The surface covered by the binder was a patch of beta strands and adjoining loops, carrying a mix of hydrophobic, polar and acidic side chains. It belonged to the target, an outer membrane protein from Pseudomonadota.

Target sequence: MRTKIAAAWLAALVPFASLASTSIQIDARQNCLATVFGKVSNGASATFQLAPGRYVVSIASNNMSCSGGSLTNGCLIDTVMLQGGNGNSHWGVAINRPTVVDVPSTSGLFAYVSDDVCSDNTGQATLLIQTAY

The binder was a nanobody of 123 residues, with three variable loops, CDR1 to CDR3, on a supporting framework.

Starting design: EVQLLESGGGEVQPGGSLRLSCAASGFTFDFYDMSWYRQAPGKQREWVSTIYANGRIKYAESVKGRFTISRDNAKNTLYLQMSSLRAEDTAVYYCATQRILLVGDAVEETTYWGQGTLVTVKP

Folding the sequences together gives this model.
Amino acid sequence: MRTKIAAAWLAALVPFASLASTSIQIDARQNCLATVFGKVSNGASATFQLAPGRYVVSIASNNMSCSGGSLTNGCLIDTVMLQGGNGNSHWGVAINRPTVVDVPSTSGLFAYVSDDVCSDNTGQATLLIQTAY
Amino acid sequence: EVQLLESGGGEVQPGGSLRLSCAASGFTFDFYDMSWYRQAPGKQREWVSTIYANGRIKYAESVKGRFTISRDNAKNTLYLQMSSLRAEDTAVYYCATQRILLVGDAVEETTYWGQGTLVTVKP
Repeated sequence: MRTKIAAAWLAALVPFASLASTSIQIDARQNCLATVFGKVSNGASATFQLAPGRYVVSIASNNMSCSGGSLTNGCLIDTVMLQGGNGNSHWGVAINRPTVVDVPSTSGLFAYVSDDVCSDNTGQATLLIQTAY
Repeated sequence: EVQLLESGGGEVQPGGSLRLSCAASGFTFDFYDMSWYRQAPGKQREWVSTIYANGRIKYAESVKGRFTISRDNAKNTLYLQMSSLRAEDTAVYYCATQRILLVGDAVEETTYWGQGTLVTVKP
């Protein structure tokens, strides 16, 4: 009995890594920044913080669409823009597949979608951020 | 520093074709949405087309079906293939990108323009 408990405890004490992960909801309209005319039309980035480190960033549960036209097949929003840093340390990366992102120091992180007209966008996606070792 | 340099302009007959190029440097090209604008003499600059970092493409109604925007991220180059050209397409064509910096609740934006390339469609 005690030997079985010890074996079970060894297996339980080597758990699969507790993934340090963060989920950020991205709304295709509310988190949209219009980039074509140099003006922000009606949205705000999703803001969050990460400790300095290396992460894998991906998109899950995405049904975002720019549905203002009749062209449904051409209007999937599959990319989330991610910015960080301050002033001259500013960085940016486009996320449309699992992407390694290095966060060098403490600053606000900003996630958004780009479009020329934000007001007819629909849907949401989850930005999944996982610690990379 | 951000640099955008257009090329490929020239004179063409109606119904002809031209391909414009924009060589980009000084920024992470694949992060930024890239656009073409044009300005005819005596007119306001007008938007022509955008290719987004995610590969989505939008066109002004006046050029749909005749112009094709594309980008080559390995070469940091934006393209505009123009076909079925008309006299009203005569303009200086500009490559543009917008850098948006998000600082707290503030949005700071800078638009970078190339110097332009002239396209003349003969009458």

All structures and binding outcomes here were computed, and none was backed by experiment. Each trial mutated the best design so far, called the reference, and its mutations were kept only if the prediction improved. Numbering runs sequentially along each chain and follows no antibody scheme.

Trial 1 checked R56E, in CDR2, and the prediction looked like a downgrade. The mutation turned a positive side chain into a negative one. Neither the starting design nor the variant could be placed reliably on the target, so a charge preference was only a guess.

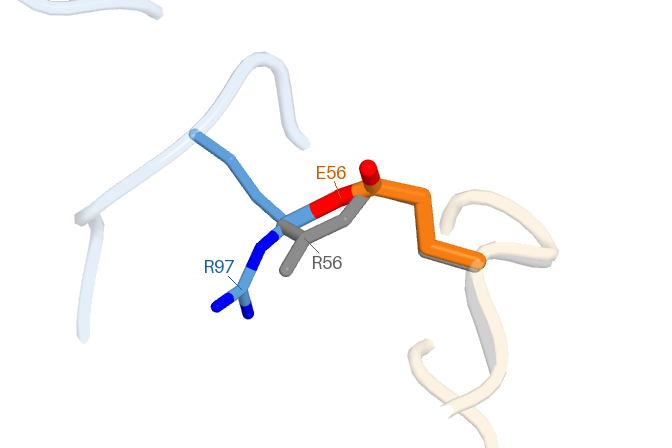
R56E near target R97, with the old binder laid onto the new pose, the old side chain gray, the new one orange and the target's residues blue. The close-ups each come from a single predicted structure, whose polar contacts are dashed; only those that persist from model to model count as bonds in the text.

With F31N in trial 2, the modelled association with the target seemed to deteriorate. An aromatic ring in CDR1 became a small polar amide. Lost hydrophobic surface was a plausible cause, though there was no dependable structure to check it against.

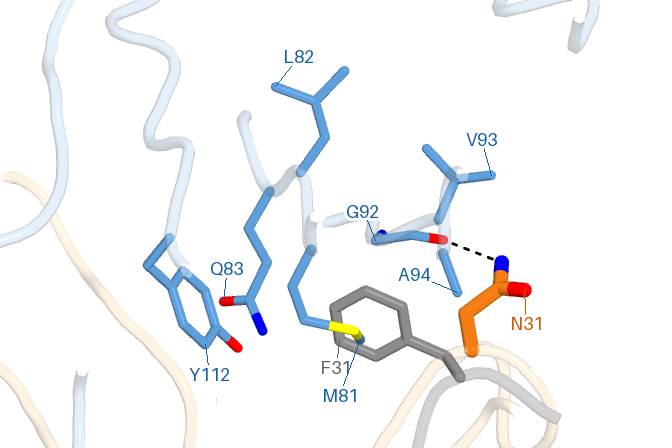
F31N with target M81, Q83, G92, V93 and A94.

Trial 3, a quick pass on Y52H, seemed neutral for predicted binding, and the starting design remained the reference. Histidine preserved a flat ring capable of hydrogen bonding at this CDR2 position. That may have made it tolerable, but the binder's placement was still uncertain.

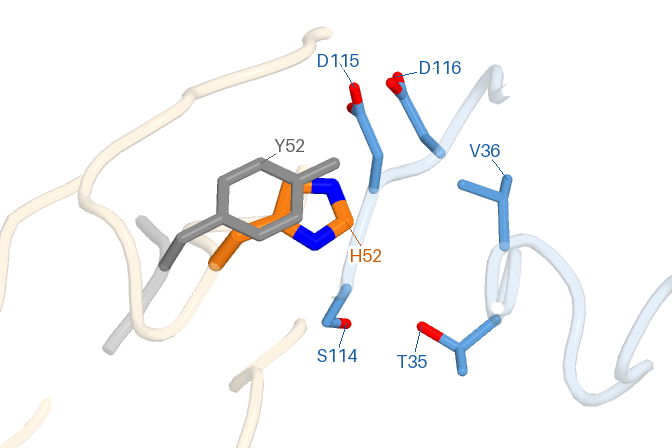
Y52H with target S114, D115 and D116.

In trial 4, the consequence of F31Y with I100Q was weaker predicted binding. One mutation added a hydroxyl to the CDR1 ring, and the other put an amide in place of a branched hydrocarbon in CDR3. Both increased polarity, but their effects could not be separated, and no trustworthy contacts were available.

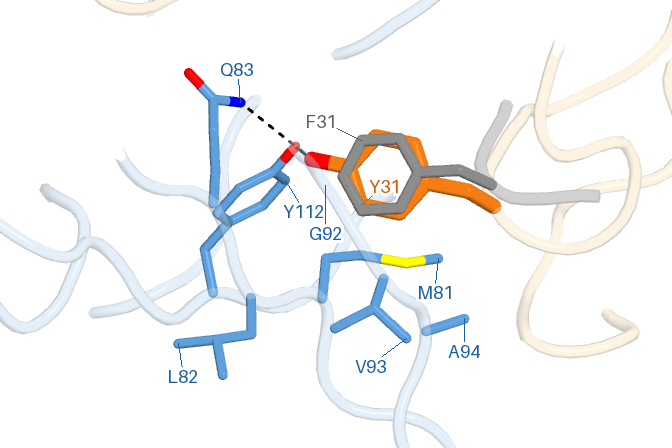
F31Y with target M81, Q83, V93 and Y112.

Trial 5 examined F31Q, and the computed result was a loss relative to the reference. The binding geometry again went unresolved. Still, two amides of different lengths had now each done worse than phenylalanine, suggesting that binder position 31 needed a large nonpolar group.

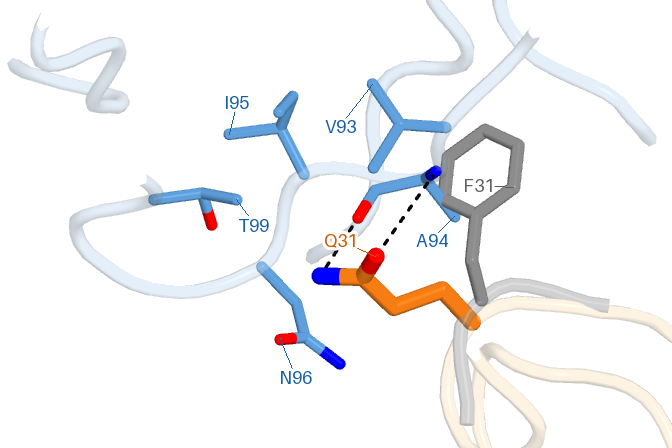
F31Q near target V93, A94 and N96, with the old binder laid onto the new pose.

In trial 6, Q98R with L102I was predicted to strengthen binding, and this pair of CDR3 mutations entered the reference. The binder now settled into a well-defined position. Its R98 lay against target T35 and hydrogen-bonded to the backbone of target V36. Its I102 rested on target Q83, F110 and Y112, and made a backbone hydrogen bond to that glutamine.

Arginine can reach a loop backbone with its hydrogen-bond donors, while beta-branched isoleucine favors an extended chain and fits well against aromatic rings. Either could have helped, and the trial isolated neither.

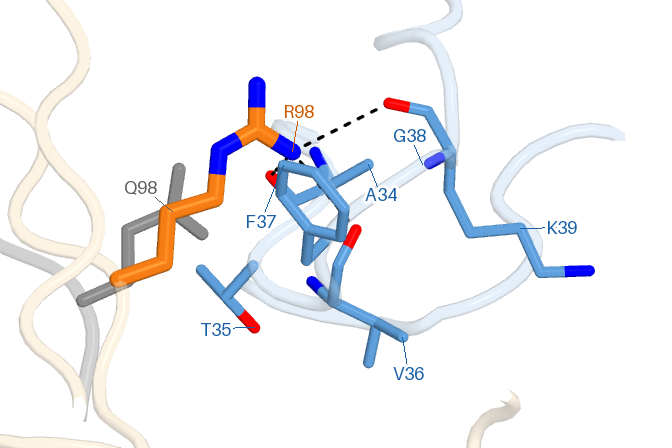
Q98R with target T35, V36 and F37.

Trial 7 checked A53L with R56G, both in CDR2, and the prediction looked like a large downgrade. In the reference, binder A53 touched target M81, while binder R56 leaned on target C66 and formed a salt bridge with target D115. The variant no longer docked convincingly. Leucine may have crowded a space suited to a methyl group, and glycine could not supply the salt bridge, but the blame could not be divided.

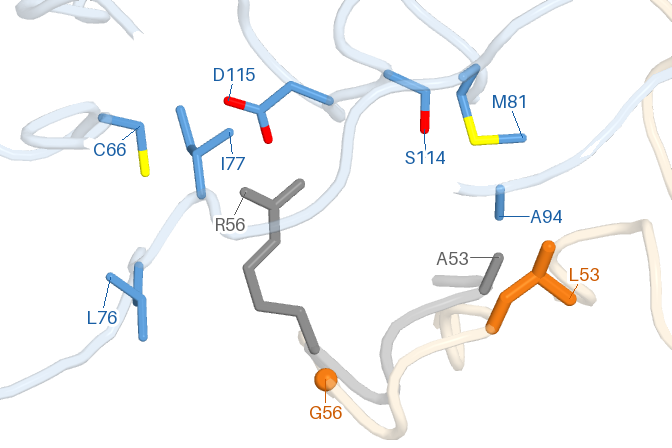
R56G and A53L with target C66, M81 and D115.

With R56F alone in trial 8, the modelled association seemed to deteriorate sharply, and the binder's position became uncertain. Phenylalanine offered bulk that might have covered target C66, but no charge to pair with target D115. Size alone was apparently no substitute for arginine.

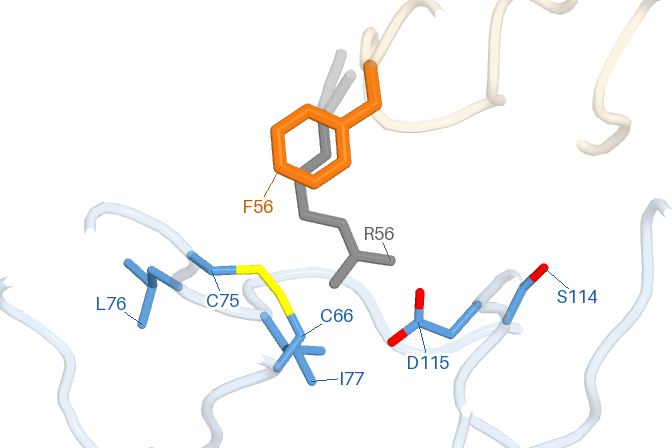
R56F with target C66, I77 and D115.

Trial 9, a pass on R56L, seemed to hurt predicted binding badly and also left no reliable complex. An aliphatic side chain thus fared much like an aromatic one. Together with the earlier charge reversal, this pointed to the pairing of binder R56 with target D115 as an important anchor.

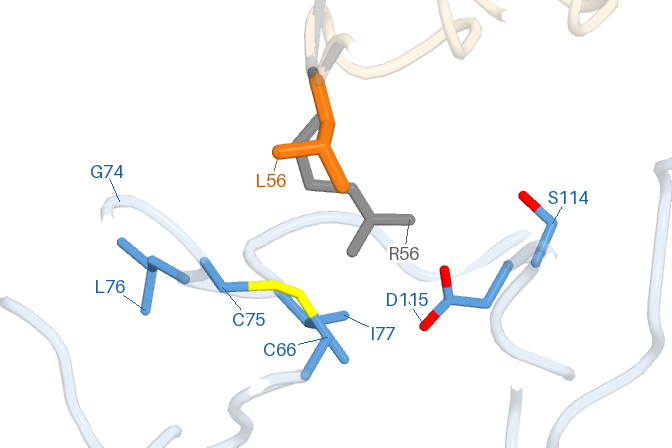
R56L laid onto the earlier design's pose, with target C66, I77 and D115.

In trial 10, the consequence of I100P with L101N, in CDR3, was weaker predicted binding. Binder P100 kept the backbone hydrogen bond to target Q83, but lay against target L33 and Y112, whereas isoleucine had met target T35. Binder L101 had rested on target H90, and asparagine only grazed that area.

Elsewhere, binder Y32 gained a hydrogen bond to target H90, but binder T50 left target V36, binder R56 left target C66, and binder I102 lost its backbone bond to target Q83. A stiffer, more polar loop may have shifted the whole interface.

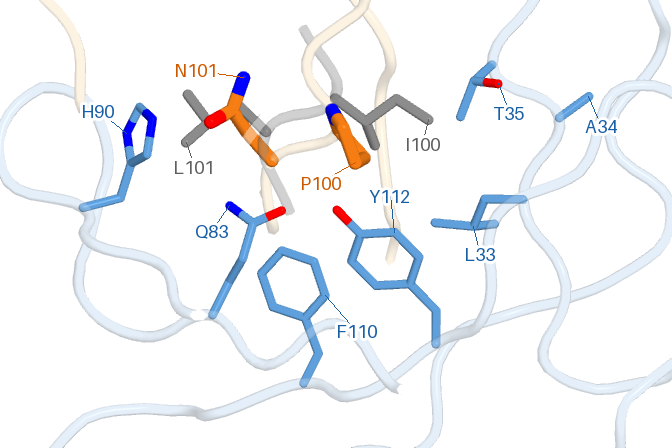
I100P and L101N with target L33, Q83, H90 and Y112.

Trial 11 examined R56Y with R98H, and the computed result was a loss relative to the reference. Binder Y56 gave up target C66 and the D115 salt bridge, instead touching target G69 and hydrogen-bonding to the backbone there and at G68. Binder H98 contacted target T35 and V36 without arginine's hydrogen bond, and binder F31 lost touch with target A94. The new contacts apparently did not repay those lost, although neither mutation was tested alone.

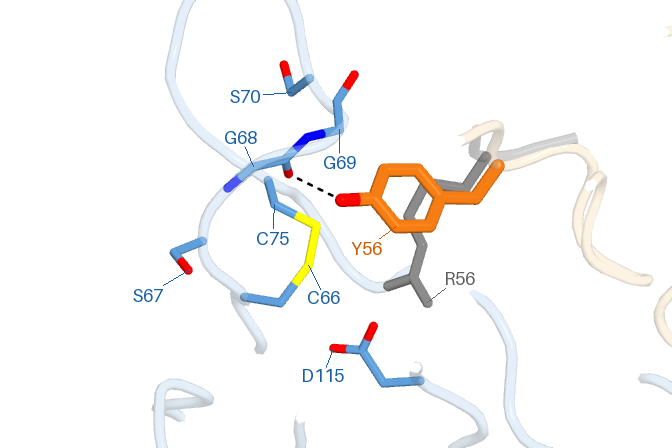
R56Y with target C66, G68, G69 and D115.

In trial 12, Y52N with I100S was predicted to weaken binding greatly. Binder Y52 had lain across target S114 and D115 and hydrogen-bonded to the backbone of target D116, while binder I100 had covered target T35. With smaller polar residues at both positions, no credible arrangement emerged. Stripping contact surface from two loops at once was a likely cause.

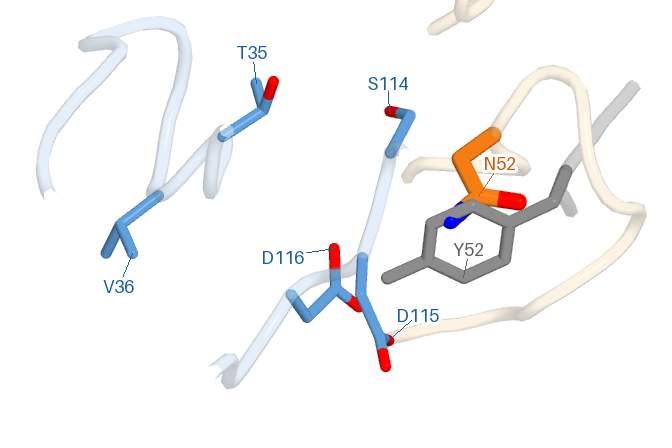
Y52N with target S114, D115 and D116.

Trial 13 checked T111I, near the end of CDR3, and the prediction looked like a downgrade. The threonine had made no consistent contact with the target, yet replacing it with nonpolar isoleucine left the binder without a clear placement. The contacts did not explain this result.

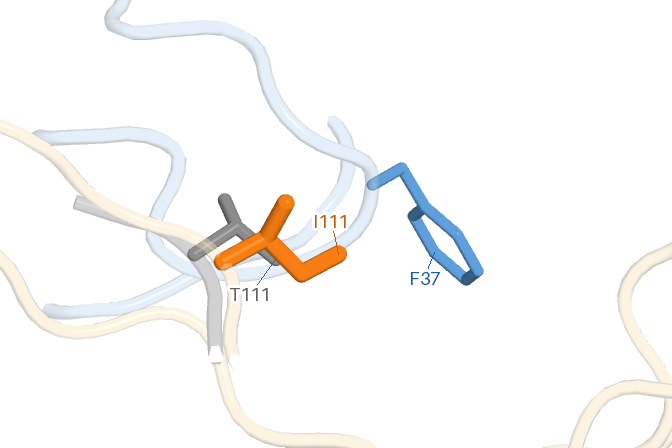
T111I with target F37.

With V107L and T111D in trial 14, the modelled association seemed to improve, and both CDR3 mutations were carried forward. Neither old residue had engaged the target steadily. Now binder L107 reached target F110 and Y112, plausibly because leucine extends farther than valine, and binder D111 sat against target F37. Neither could be credited alone.

The rest of the loop adjusted. Binder I100 gained target Y112, and binder E109 hydrogen-bonded to target S41. Binder I102 picked up target G84 but lost target Y112 and its backbone bond to target Q83, while binder L101 left target H90.

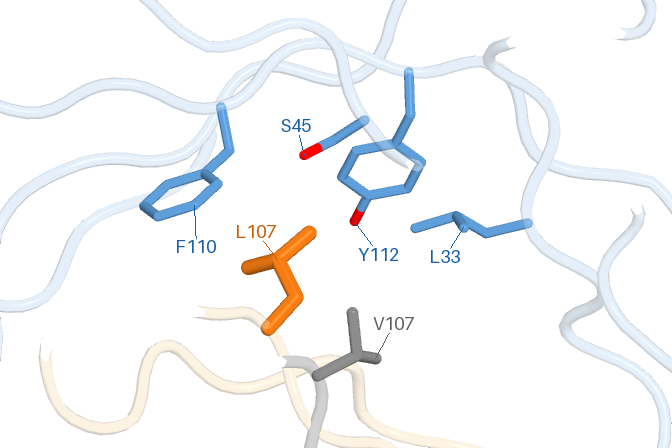
V107L with target L33, S45, F110 and Y112.

Trial 15, a quick look at N54Q in CDR2, seemed to help predicted binding, and the variant became the reference. Asparagine had touched target T79 and hydrogen-bonded to it and to target D78. The longer glutamine gave up those bonds and lay against target T79, A94 and N96.

Nearby, binder Y52 and A53 regained contact with target S114 and M81, respectively, and binder R56 added a hydrogen bond to the backbone of target S114. Binder E109 lost its bond to target S41. Better seating of CDR2 may have outweighed the lost hydrogen bonds.

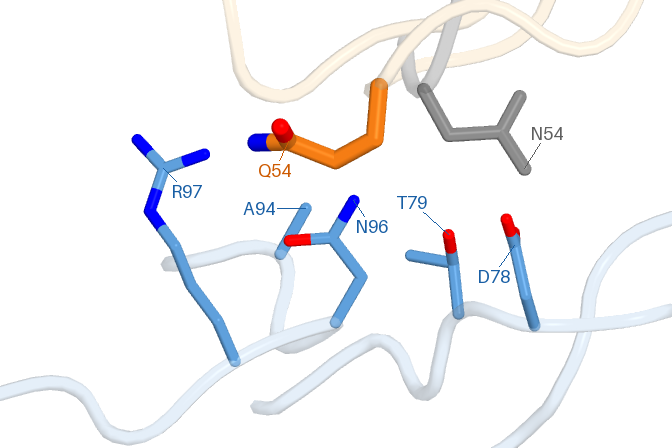
N54Q with target D78, T79, A94 and N96.

In trial 16, the consequence of S35L, in CDR1, was weaker predicted binding. Serine had only brushed target V36, whereas leucine pressed against it. Binder A96 and R98 also gained contact with target F37, and binder Y52 hydrogen-bonded to target D115. However, binder T50 lost target V36 and binder A53 lost target M81. The added bulk may have displaced part of CDR2, a reminder that new contacts need not mean a better fit.

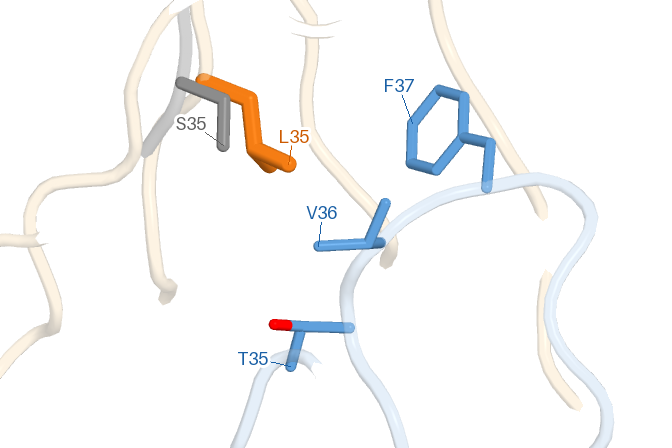
S35L with target T35, V36 and F37.

Trial 17 examined Q54G, and the computed result was a gain over the reference, so glycine was kept. Glutamine's contacts with target T79, A94 and N96 gave way to a hydrogen bond between the binder backbone and target N96. Binder R56 also settled against target G74 and I77 and hydrogen-bonded to the backbone of that glycine.

Glycine allows backbone angles that other residues disfavor, which may have eased the loop into place. Since a longer side chain and then none at all had each improved the prediction, the fit of the surrounding loop probably mattered more than size at this position.

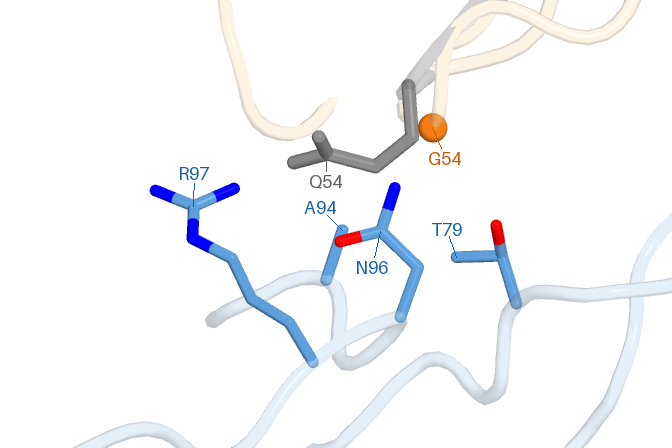
Q54G with target T79, A94 and N96.

In trial 18, Y52V was predicted to weaken binding. Tyrosine had spanned target S114 and D115 and bonded to the backbone of target D116, but valine scarcely reached S114. Binder G54 and R56 also lost their hydrogen bonds to target N96 and G74, respectively, and binder K58 left target G74. Given that histidine had been tolerated in the starting design, a ring at position 52 seemed to support the wider CDR2 interface.

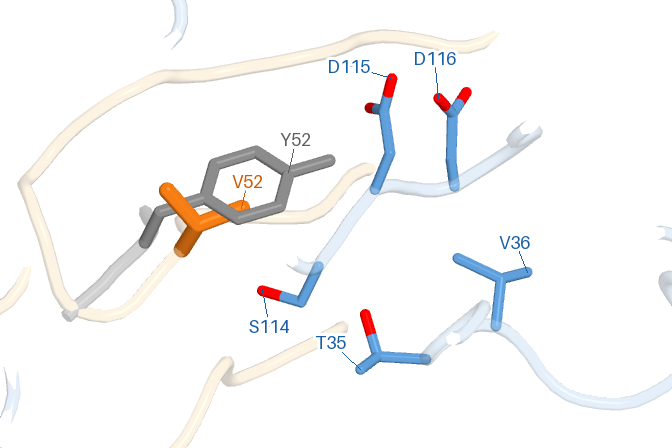
Y52V with target S114, D115 and D116.

The best design overall came from trial 17 and carried N54G, Q98R, L102I, V107L and T111D. It was predicted to bind far better than the starting design, with a confidently modelled interface.

Final design: EVQLLESGGGEVQPGGSLRLSCAASGFTFDFYDMSWYRQAPGKQREWVSTIYAGGRIKYAESVKGRFTISRDNAKNTLYLQMSSLRAEDTAVYYCATRRILIVGDALEETDYWGQGTLVTVKP

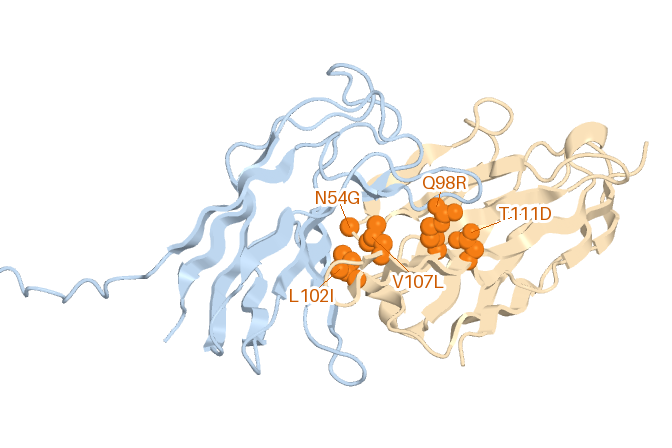
The whole final complex, with the target pale blue, the binder pale orange and the side chains that differ from the start as orange spheres.

Taken together, the predictions favored a CDR2 that met the target's acidic patch with positive charge. Binder R56 formed a salt bridge with target D115, and binder K58, never mutated, paired with target D115 and D116. Beside them, the preferred residues were a ring at 52 and glycine at 54, with a small alanine at 53 against target M81.

On the strands, the predictions favored hydrophobic side chains: binder F31 over target M81, Q83, G92 and V93, binder I100 on target L33, binder L101 on target H90, and binder I102 on target F110 and Y112. Backbone hydrogen bonds from binder positions 100 and 102 tied CDR3 to target Q83. Binder L107 was retained but was not among the final main contacts.

Along target A34 to F37, the favored design combined polar and aromatic groups. Binder R98 now hydrogen-bonded to the backbone of target A34, and binder D33 to target T35 and S114. The binder's framework W47 covered target V36, while its Y37 and W113 joined D111 around target F37, though those framework residues were never varied.

The changes to avoid in the binder, according to the predictions, were acidic or uncharged replacements for R56, amides at 31, valine in place of the ring at 52, leucine's bulk at 35 and isoleucine at 111. Leucine at 53, proline or polar residues at 100 and asparagine at 101 were also suspect, but had been tried only alongside other mutations.